A nanobody against a PaaI family thioesterase

The starting design is a nanobody that lies across helices, a strand and a loop of a PaaI family thioesterase from Rhodovulum sulfidophilum. All structures and effects described here come from a prediction model, and real binding may differ.

Target: MEIAERHSNAEGRMHGGVIASLLDAACGLPVRFIAPETDLVRAVTLTLSVSYIAAPKGPRVRATGRITGGGHRLVFSSGEVRDTDGRLIATATGSFKRLAPAAPGPTSKEPT

Starting nanobody: EVQLVESGGGLVQAGGSLRLSCVASGITFGNYLTAWYRQPPGNERDWVATIEGVIEVYADSVKGRFTVSRDNAKNTLYLQMNSLEPEDTATYYCWDRRNNIWGQGTLVTVSS

Backbone model:
């Protein structure tokens, strides 16, 4: 994602909200992959704690997330946002709840 | 015609590097979720890495060695594979979640 919009007009606060949303998504994404399946599990965020470390130097960032613990239903994850030079912009830790399947995986098939 | 075409596979010695490419036609990757999977000989397909927007997530077995990226101007997904090990030997597949489309795969063989 580029931070190419004029988010720089707000002193970190609009960037902070965008970064927090990005970290929520980055922490949550690995929670949804349960190998070997391609049907992603639904999950909701229970908690997210964000640390803002530095302002991005350029318009582009990268985000990553990984599971740090928990079980099948309650999962803990951490995430990072870095700029293109690898500088750490922000970190997060979070907890997520995996939801039971609402219905058999209809969208992962090739039917019409 | 929607199609994903992987390339860049081959024979490489342990410790070497390869970069895989996946070119999409008939669709655009955009910021939507796309992923790399691999199928080792005689085994089930395993998840490797996912990119959605600027978010990158990795299976534990490849974290720190593999990097997924996307160039939207070229409509191409990449997998940079470093420090390759014999257990990385597999056919690598590009997957687009939105359309549930797979490429035909590219074989990577890592010799010891």
């Amino acid at each position: 994602m580029e931070i190419a919009e004029r988010h720089s007009n707000a002193e970190g606060r609009m960037h902070g909200g965008v970064i927090a949303s990005l970290l929520d998504a980055a922490c949550g994404l690995p929670v949804r992959f349960i190998a070997p399946e391609t049907d992603l599990v639904r999950a909701v965020t229970l908690t997210l704690s964000v640390s803002y470390i530095a302002a991005p130097k350029g318009p582009r960032v990268r985000a990553t997330g990984r599971i740090t613990g928990g079980g099948h239903r309650l999962v803990f994850s951490s995430g990072e946002v870095r700029d293109t030079d690898g500088r750490l912009i922000a970190t997060a830790t979070g907890s997520f709840k995996r939801l039971a399947p609402a219905a058999p995986g209809p969208t992962s098939k090739e039917p019409t | 015609e929607v199609q994903l075409v992987e390339s860049g596979g081959g024979l490489v010695q342990a410790g070497g590097s390869l970069r895989l490419s996946c070119v999409a036609s008939g669709i655009t990757f955009g910021n939507y979720l796309t992923a790399w999977y691999r199928q080792p000989p005689g085994n089930e397909r395993d998840w490797v890495a996912t990119i959605e927007g600027v978010i990158e997530v990795y299976a534990d077995s490849v974290k720190g060695r593999f990097t997924v990226s996307r160039d939207n101007a070229k409509n191409t997904l990449y997998l940079q594979m470093n420090s390759l090990e014999p257990e990385d030997t597999a056919t690598y597949y590009c997957w687009d979640r939105r359309n549930n489309i797979w490429g035909q795969g590219t074989l990577v063989t890592v010799s010891s």

Numbering runs sequentially along each chain, without an antibody scheme. In the binder's CDR2, V54 and E56 form backbone hydrogen bonds with target A63, and E56 makes a salt bridge with target R62. Binder I55 and V57 rest on helical residues between target L22 and P30. Binder L33, W47 and T50 gather around target F33, while CDR3 meets the loop at target T38 and L40. Each mutant is made from, and compared with, the best design so far, called the incumbent.

The model estimates that V54W, in CDR2, together with N100W, in CDR3, diminishes binding. The pose shifts. W54 keeps its backbone bond but leaves target L22 and V61, lying against M1 and E2, while W100 settles on target E37 and T38. Either bulky ring could be responsible.

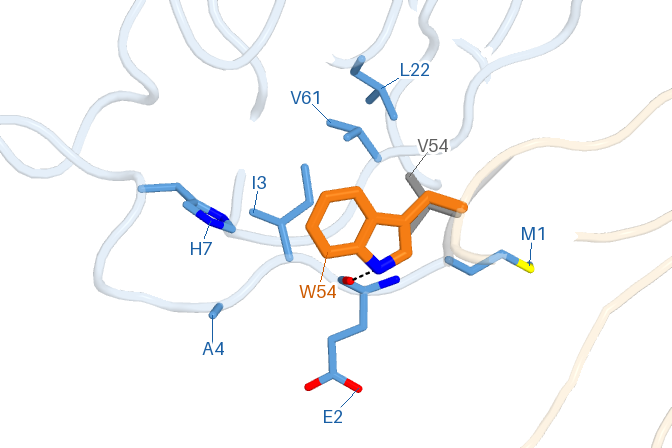
V54W near target M1, E2, L22 and V61, with the old side chain gray, the new one orange and target residues blue. These views use one predicted model apiece and draw its polar contacts as dashes; the text counts only contacts that most of the models share.

Consider I55L, which is predicted to worsen binding greatly. Isoleucine touches target L22, A25 and A26. Leucine, branching one carbon farther out, exchanges L22 for L29, and binder V54 also loses target L22. Since the two side chains are equally large, shape may matter here.

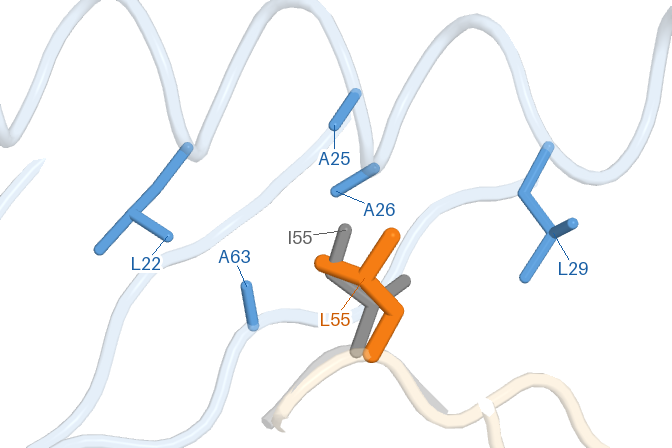
I55L among target L22, A25, A26 and L29.

With I55L and V57Q together, the binder appears in the model to bind about as tightly as the incumbent. L55 touches only target A25 and A26, and Q57 keeps just target P30 of valine's partners. Elsewhere, binder Y37 gains a hydrogen bond to the backbone of target P36. Glutamine seems to offset the leucine, though the contacts do not clearly show how. Target L22 is lost again, so that loss cannot alone explain the previous result. Neither change is kept.

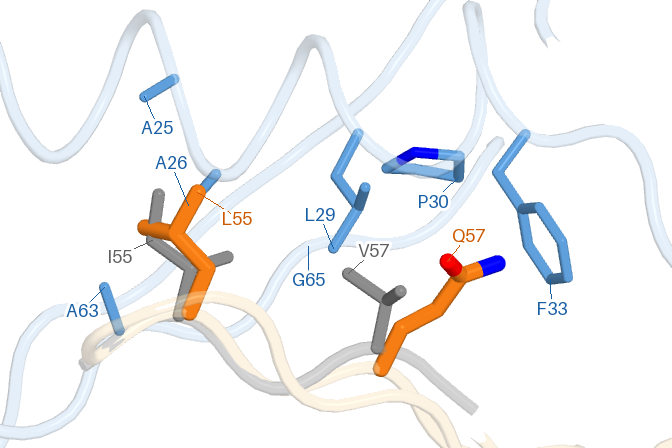
I55L and V57Q beside target A25, A26, L29 and P30.

For I55K, the predicted binding outlook is strongly negative. The model cannot place this mutant reliably. Lysine would bring a charge into the nonpolar patch of target L22, A25 and A26, where shedding its water is probably costly.

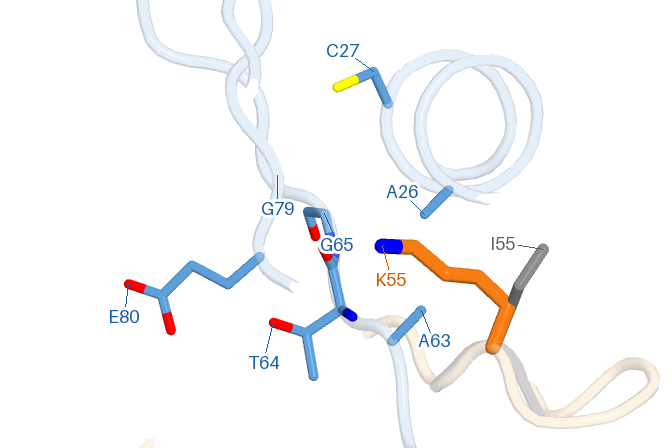
I55K laid onto the incumbent's pose, near target A26, A63 and T64.

The model estimates that E56D with R97S sharply diminishes binding. No dependable pose emerges. The first change shortens the acid that pairs with target R62, and the second removes a CDR3 side chain that rests on target L40. This mutant cannot separate their effects.

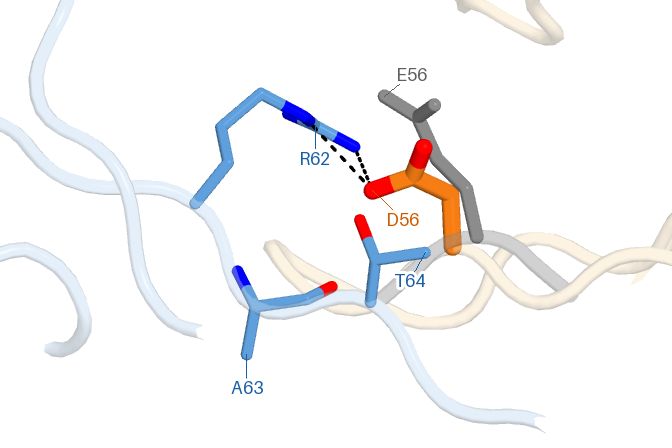
E56D beside target R62, A63 and T64.

Consider N100K, which is expected to improve binding. Asparagine grazes target K109 and E110, whereas lysine, in a shifted pose, grazes target E37 and D39. Binder E56 adds a backbone bond to target G65, and binder W95 reaches target F33. A positive charge may suit the acidic loop, but so faint a contact explains little. This mutant becomes the incumbent.

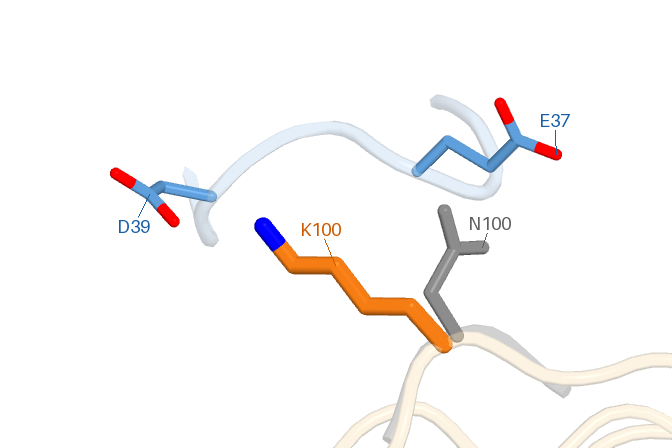
N100K near target E37 and D39, with the old binder laid onto the new pose.

With L33I and E56I, the modelled binder holds the target far less tightly. In CDR1, residue 33 moves from target F33 to L40. I56 still lies against target R62 but cannot form a salt bridge, and its backbone bond to target G65 disappears. Both losses are plausible causes.

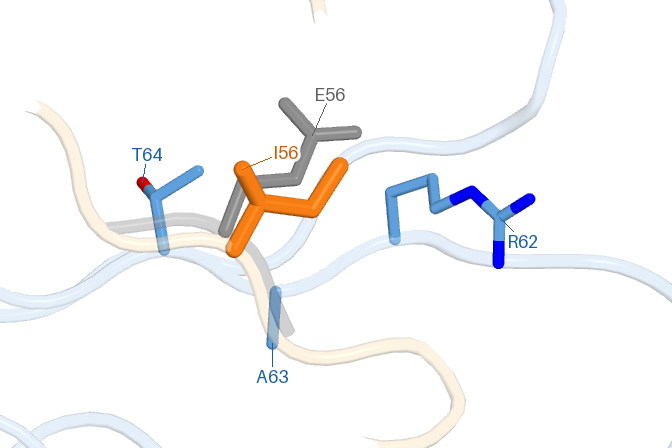
E56I against target R62, A63 and T64.

For E56D alone, the computed outlook is neutral. Aspartate preserves the salt bridge with target R62 and the backbone bond to A63, trading the bond to G65 for one to T64. The shorter acid evidently suffices, which casts suspicion on R97S in the earlier pair, although that mutant lacked K100. The incumbent stays.

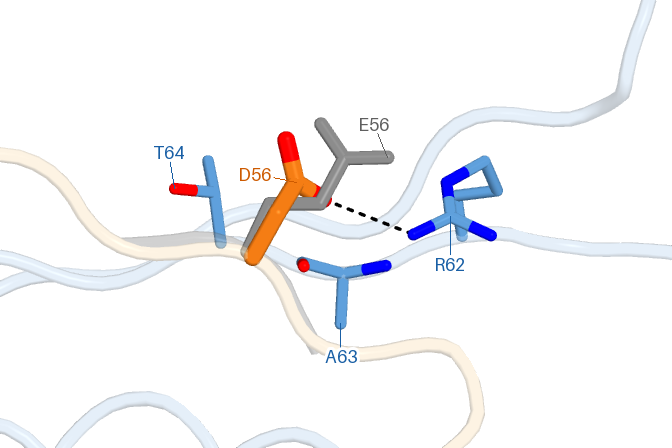
E56D alongside target R62, A63 and T64.

The model estimates that Y32G with E52K boosts binding. Binder position 32, in CDR1, has no lasting target contact before or after. In CDR2, E52 only brushes target L29, while K52 packs against it, presumably through its hydrocarbon stem. That is the visible gain, but an indirect effect of glycine remains possible. Both changes pass into the new incumbent.

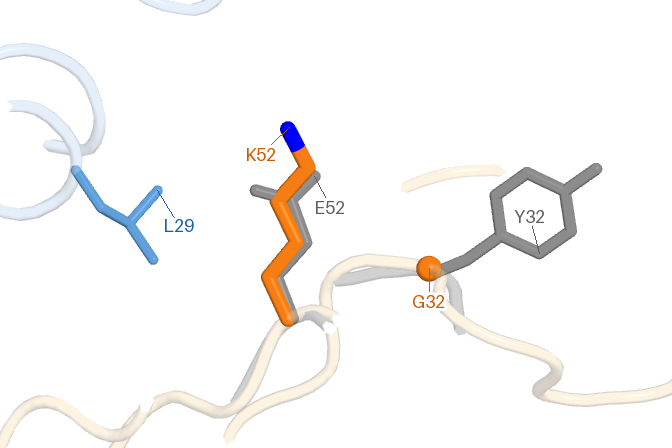
E52K and Y32G, shown with target L29.

Consider V54P with W95D, a pair predicted to weaken binding severely. Proline retains target L22 and the backbone bond to A63 but loses M1. In CDR3, tryptophan lies on target P36, and aspartate finds no stable partner. Binder K52 and I55 also lose target L29. Removing a broad ring and placing an acid near an acidic loop could both hurt, as could proline's rigidity.

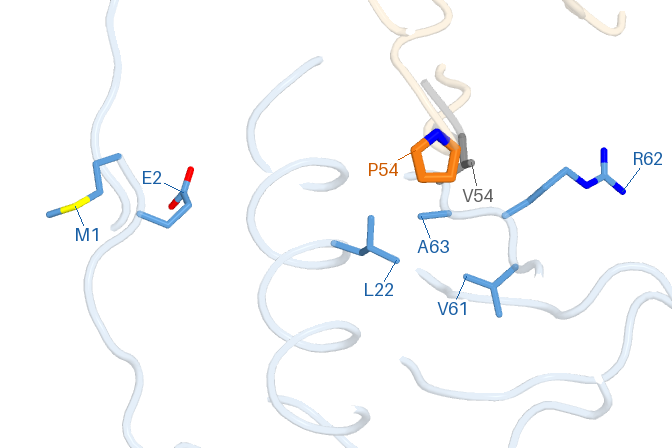
V54P near target M1, L22 and A63.

With L33M and I55W, the binder is expected to bind far less tightly. Its position on the target becomes uncertain. Tryptophan is probably too large for the space isoleucine fills among target L22, A25, A26 and L29, though replacing the leucine beside target F33 may contribute.

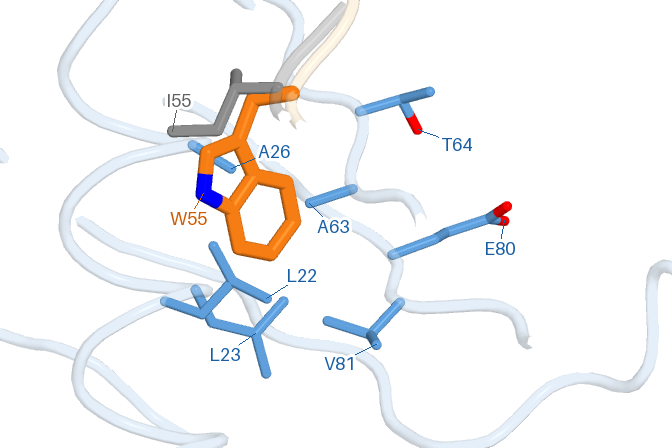
I55W laid onto the incumbent's pose, near target L22, A26 and A63.

For E56D with V57W, the predicted outlook is positive. D56 keeps the salt bridge and both backbone bonds, and adds a hydrogen bond to target T64. Valine covers target L29 and P30, and tryptophan extends that cover to F33. Binder W47 also meets target F33, while binder T50 slips away from it. Since E56D was neutral in an earlier background, the larger nonpolar surface is the likelier source of the gain. Both changes are carried forward.

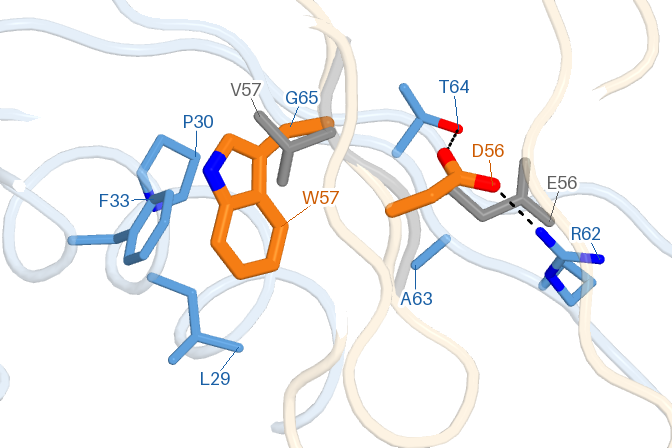
E56D and V57W with target L29, P30, F33, R62 and T64.

The model estimates that T50W with D56Y greatly diminishes binding. T50 scarcely reaches target F33, whereas W50 lies on target L29 and P36, and binder W47 and K52 lose their holds on target F33 and L29. Y56 spreads along the target strand but gives up the salt bridge with R62. Crowding and the lost charge pair may each outweigh the added packing.

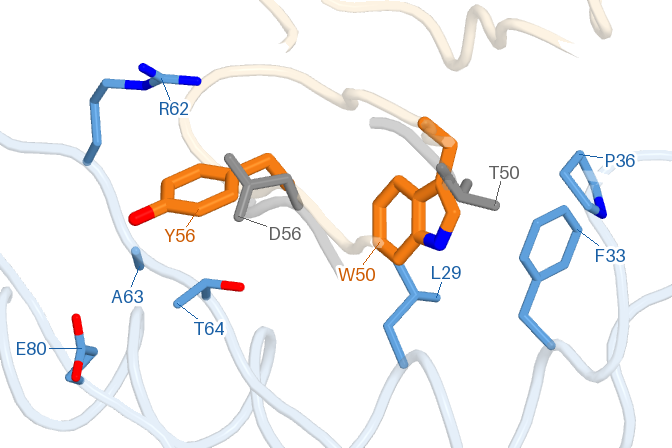
D56Y and T50W among target L29, F33, P36, R62 and T64.

Consider W57A, which tends to worsen binding in the model. Alanine touches only target P30, leaving L29 and F33, and the pose shifts. Binder Y37, W47 and T50 make new contacts with this patch without making up the difference. The result supports a real role for the tryptophan in the model's interface.

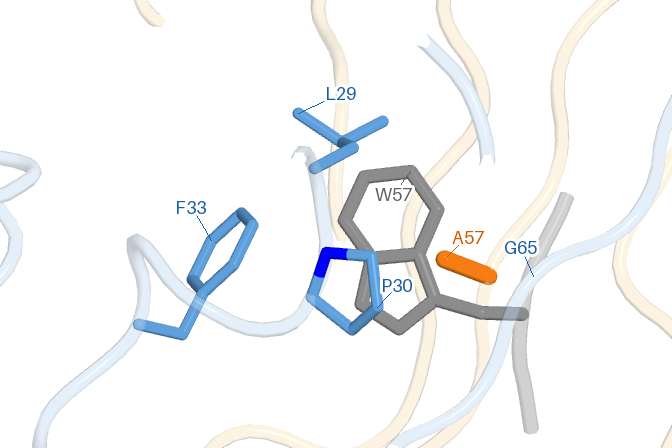
W57A facing target L29, P30 and F33.

With I55M, the binder appears to bind less tightly in the prediction. Methionine keeps target L22, A25 and A26 but swaps L29 for A63, and binder L33 and W47 both lose target F33. A flexible, unbranched chain may brace the neighboring contacts less well than isoleucine does.

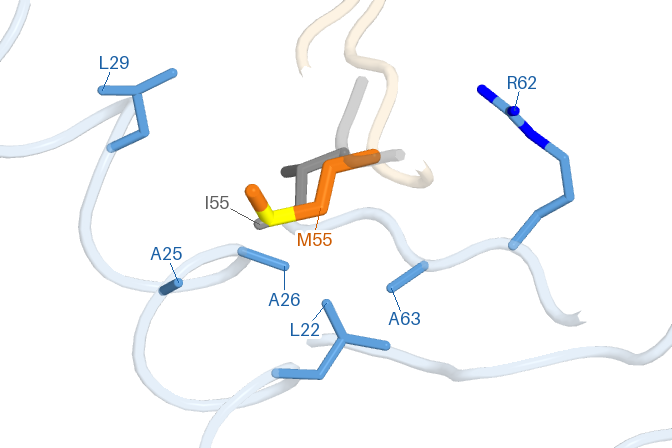
I55M among target L22, A25, A26, L29 and A63.

For L33G with Y58L, the computed outlook is strongly negative. The model finds no convincing arrangement. Glycine removes the side chain that touches target F33, and leucine replaces the CDR2 ring lying on target T64. The blame cannot be divided between them.

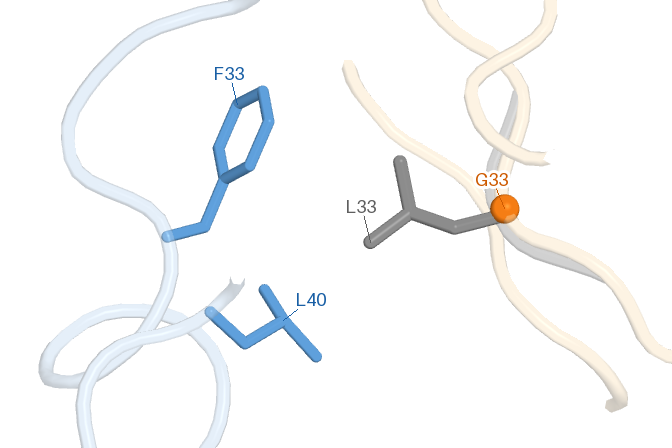
L33G laid onto the incumbent's pose, near target F33 and L40.

The model estimates that K100R leaves binding about the same. Lysine has no persistent contact in the incumbent, while arginine forms a salt bridge with target D39 and a hydrogen bond to the backbone of target E37. These bonds may merely replace interactions with water, and the change is not kept.

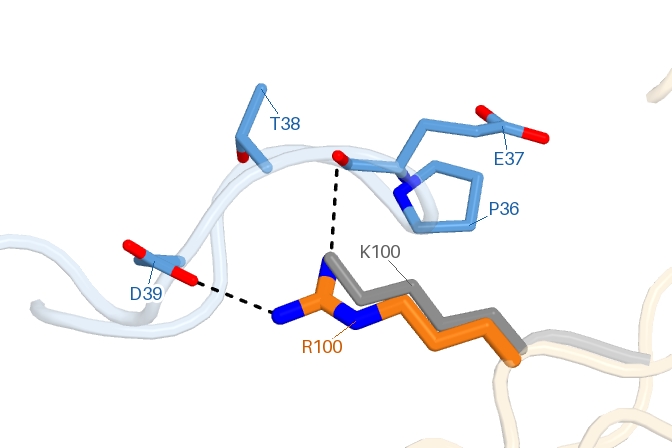
K100R beside target E37 and D39.

The best design overall carries Y32G, E52K, E56D, V57W and N100K. Its interface is modelled with confidence, and its predicted binding is far better than that of the start.

Final nanobody: EVQLVESGGGLVQAGGSLRLSCVASGITFGNGLTAWYRQPPGNERDWVATIKGVIDWYADSVKGRFTVSRDNAKNTLYLQMNSLEPEDTATYYCWDRRNKIWGQGTLVTVSS

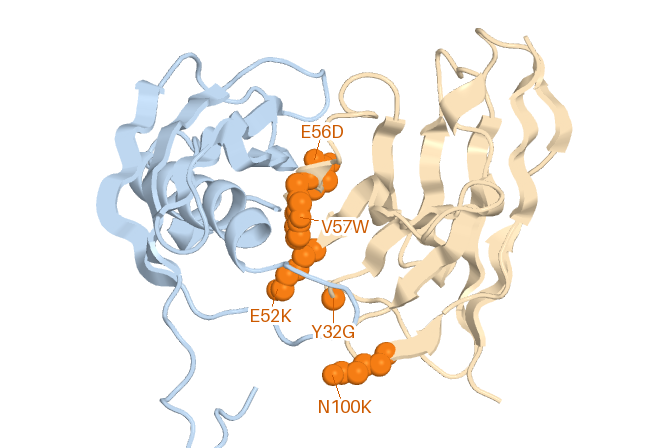
The final complex, with the target pale blue, the binder pale orange and the side chains that differ from the start as orange spheres.

The predictions favor a binder whose CDR2 grips both the target's strand and its helical surface. Along the strand, they favor backbone bonds to target A63 and G65, with an acid of either length at binder position 56 to meet target R62. On the nonpolar patch from target L22 to F33, they favor isoleucine at binder 55 and tryptophan at 57, accompanied by valine at 54 and lysine at 52. Binder L33, W47 and W95 surround target F33, with W95 also covering P36. Near target E37 and D39, basic side chains at binder 97 and 100 are preferred, lysine or arginine serving equally at 100.

The predictions disfavor a charge at binder 55, where even leucine or methionine alone falls short, and a side chain as small as alanine at 57. Mutants that remove the acid at 56, put tryptophan at 50 or 54, or replace L33, W95 or R97 also fare poorly, but each carries a second change, so those warnings are less certain.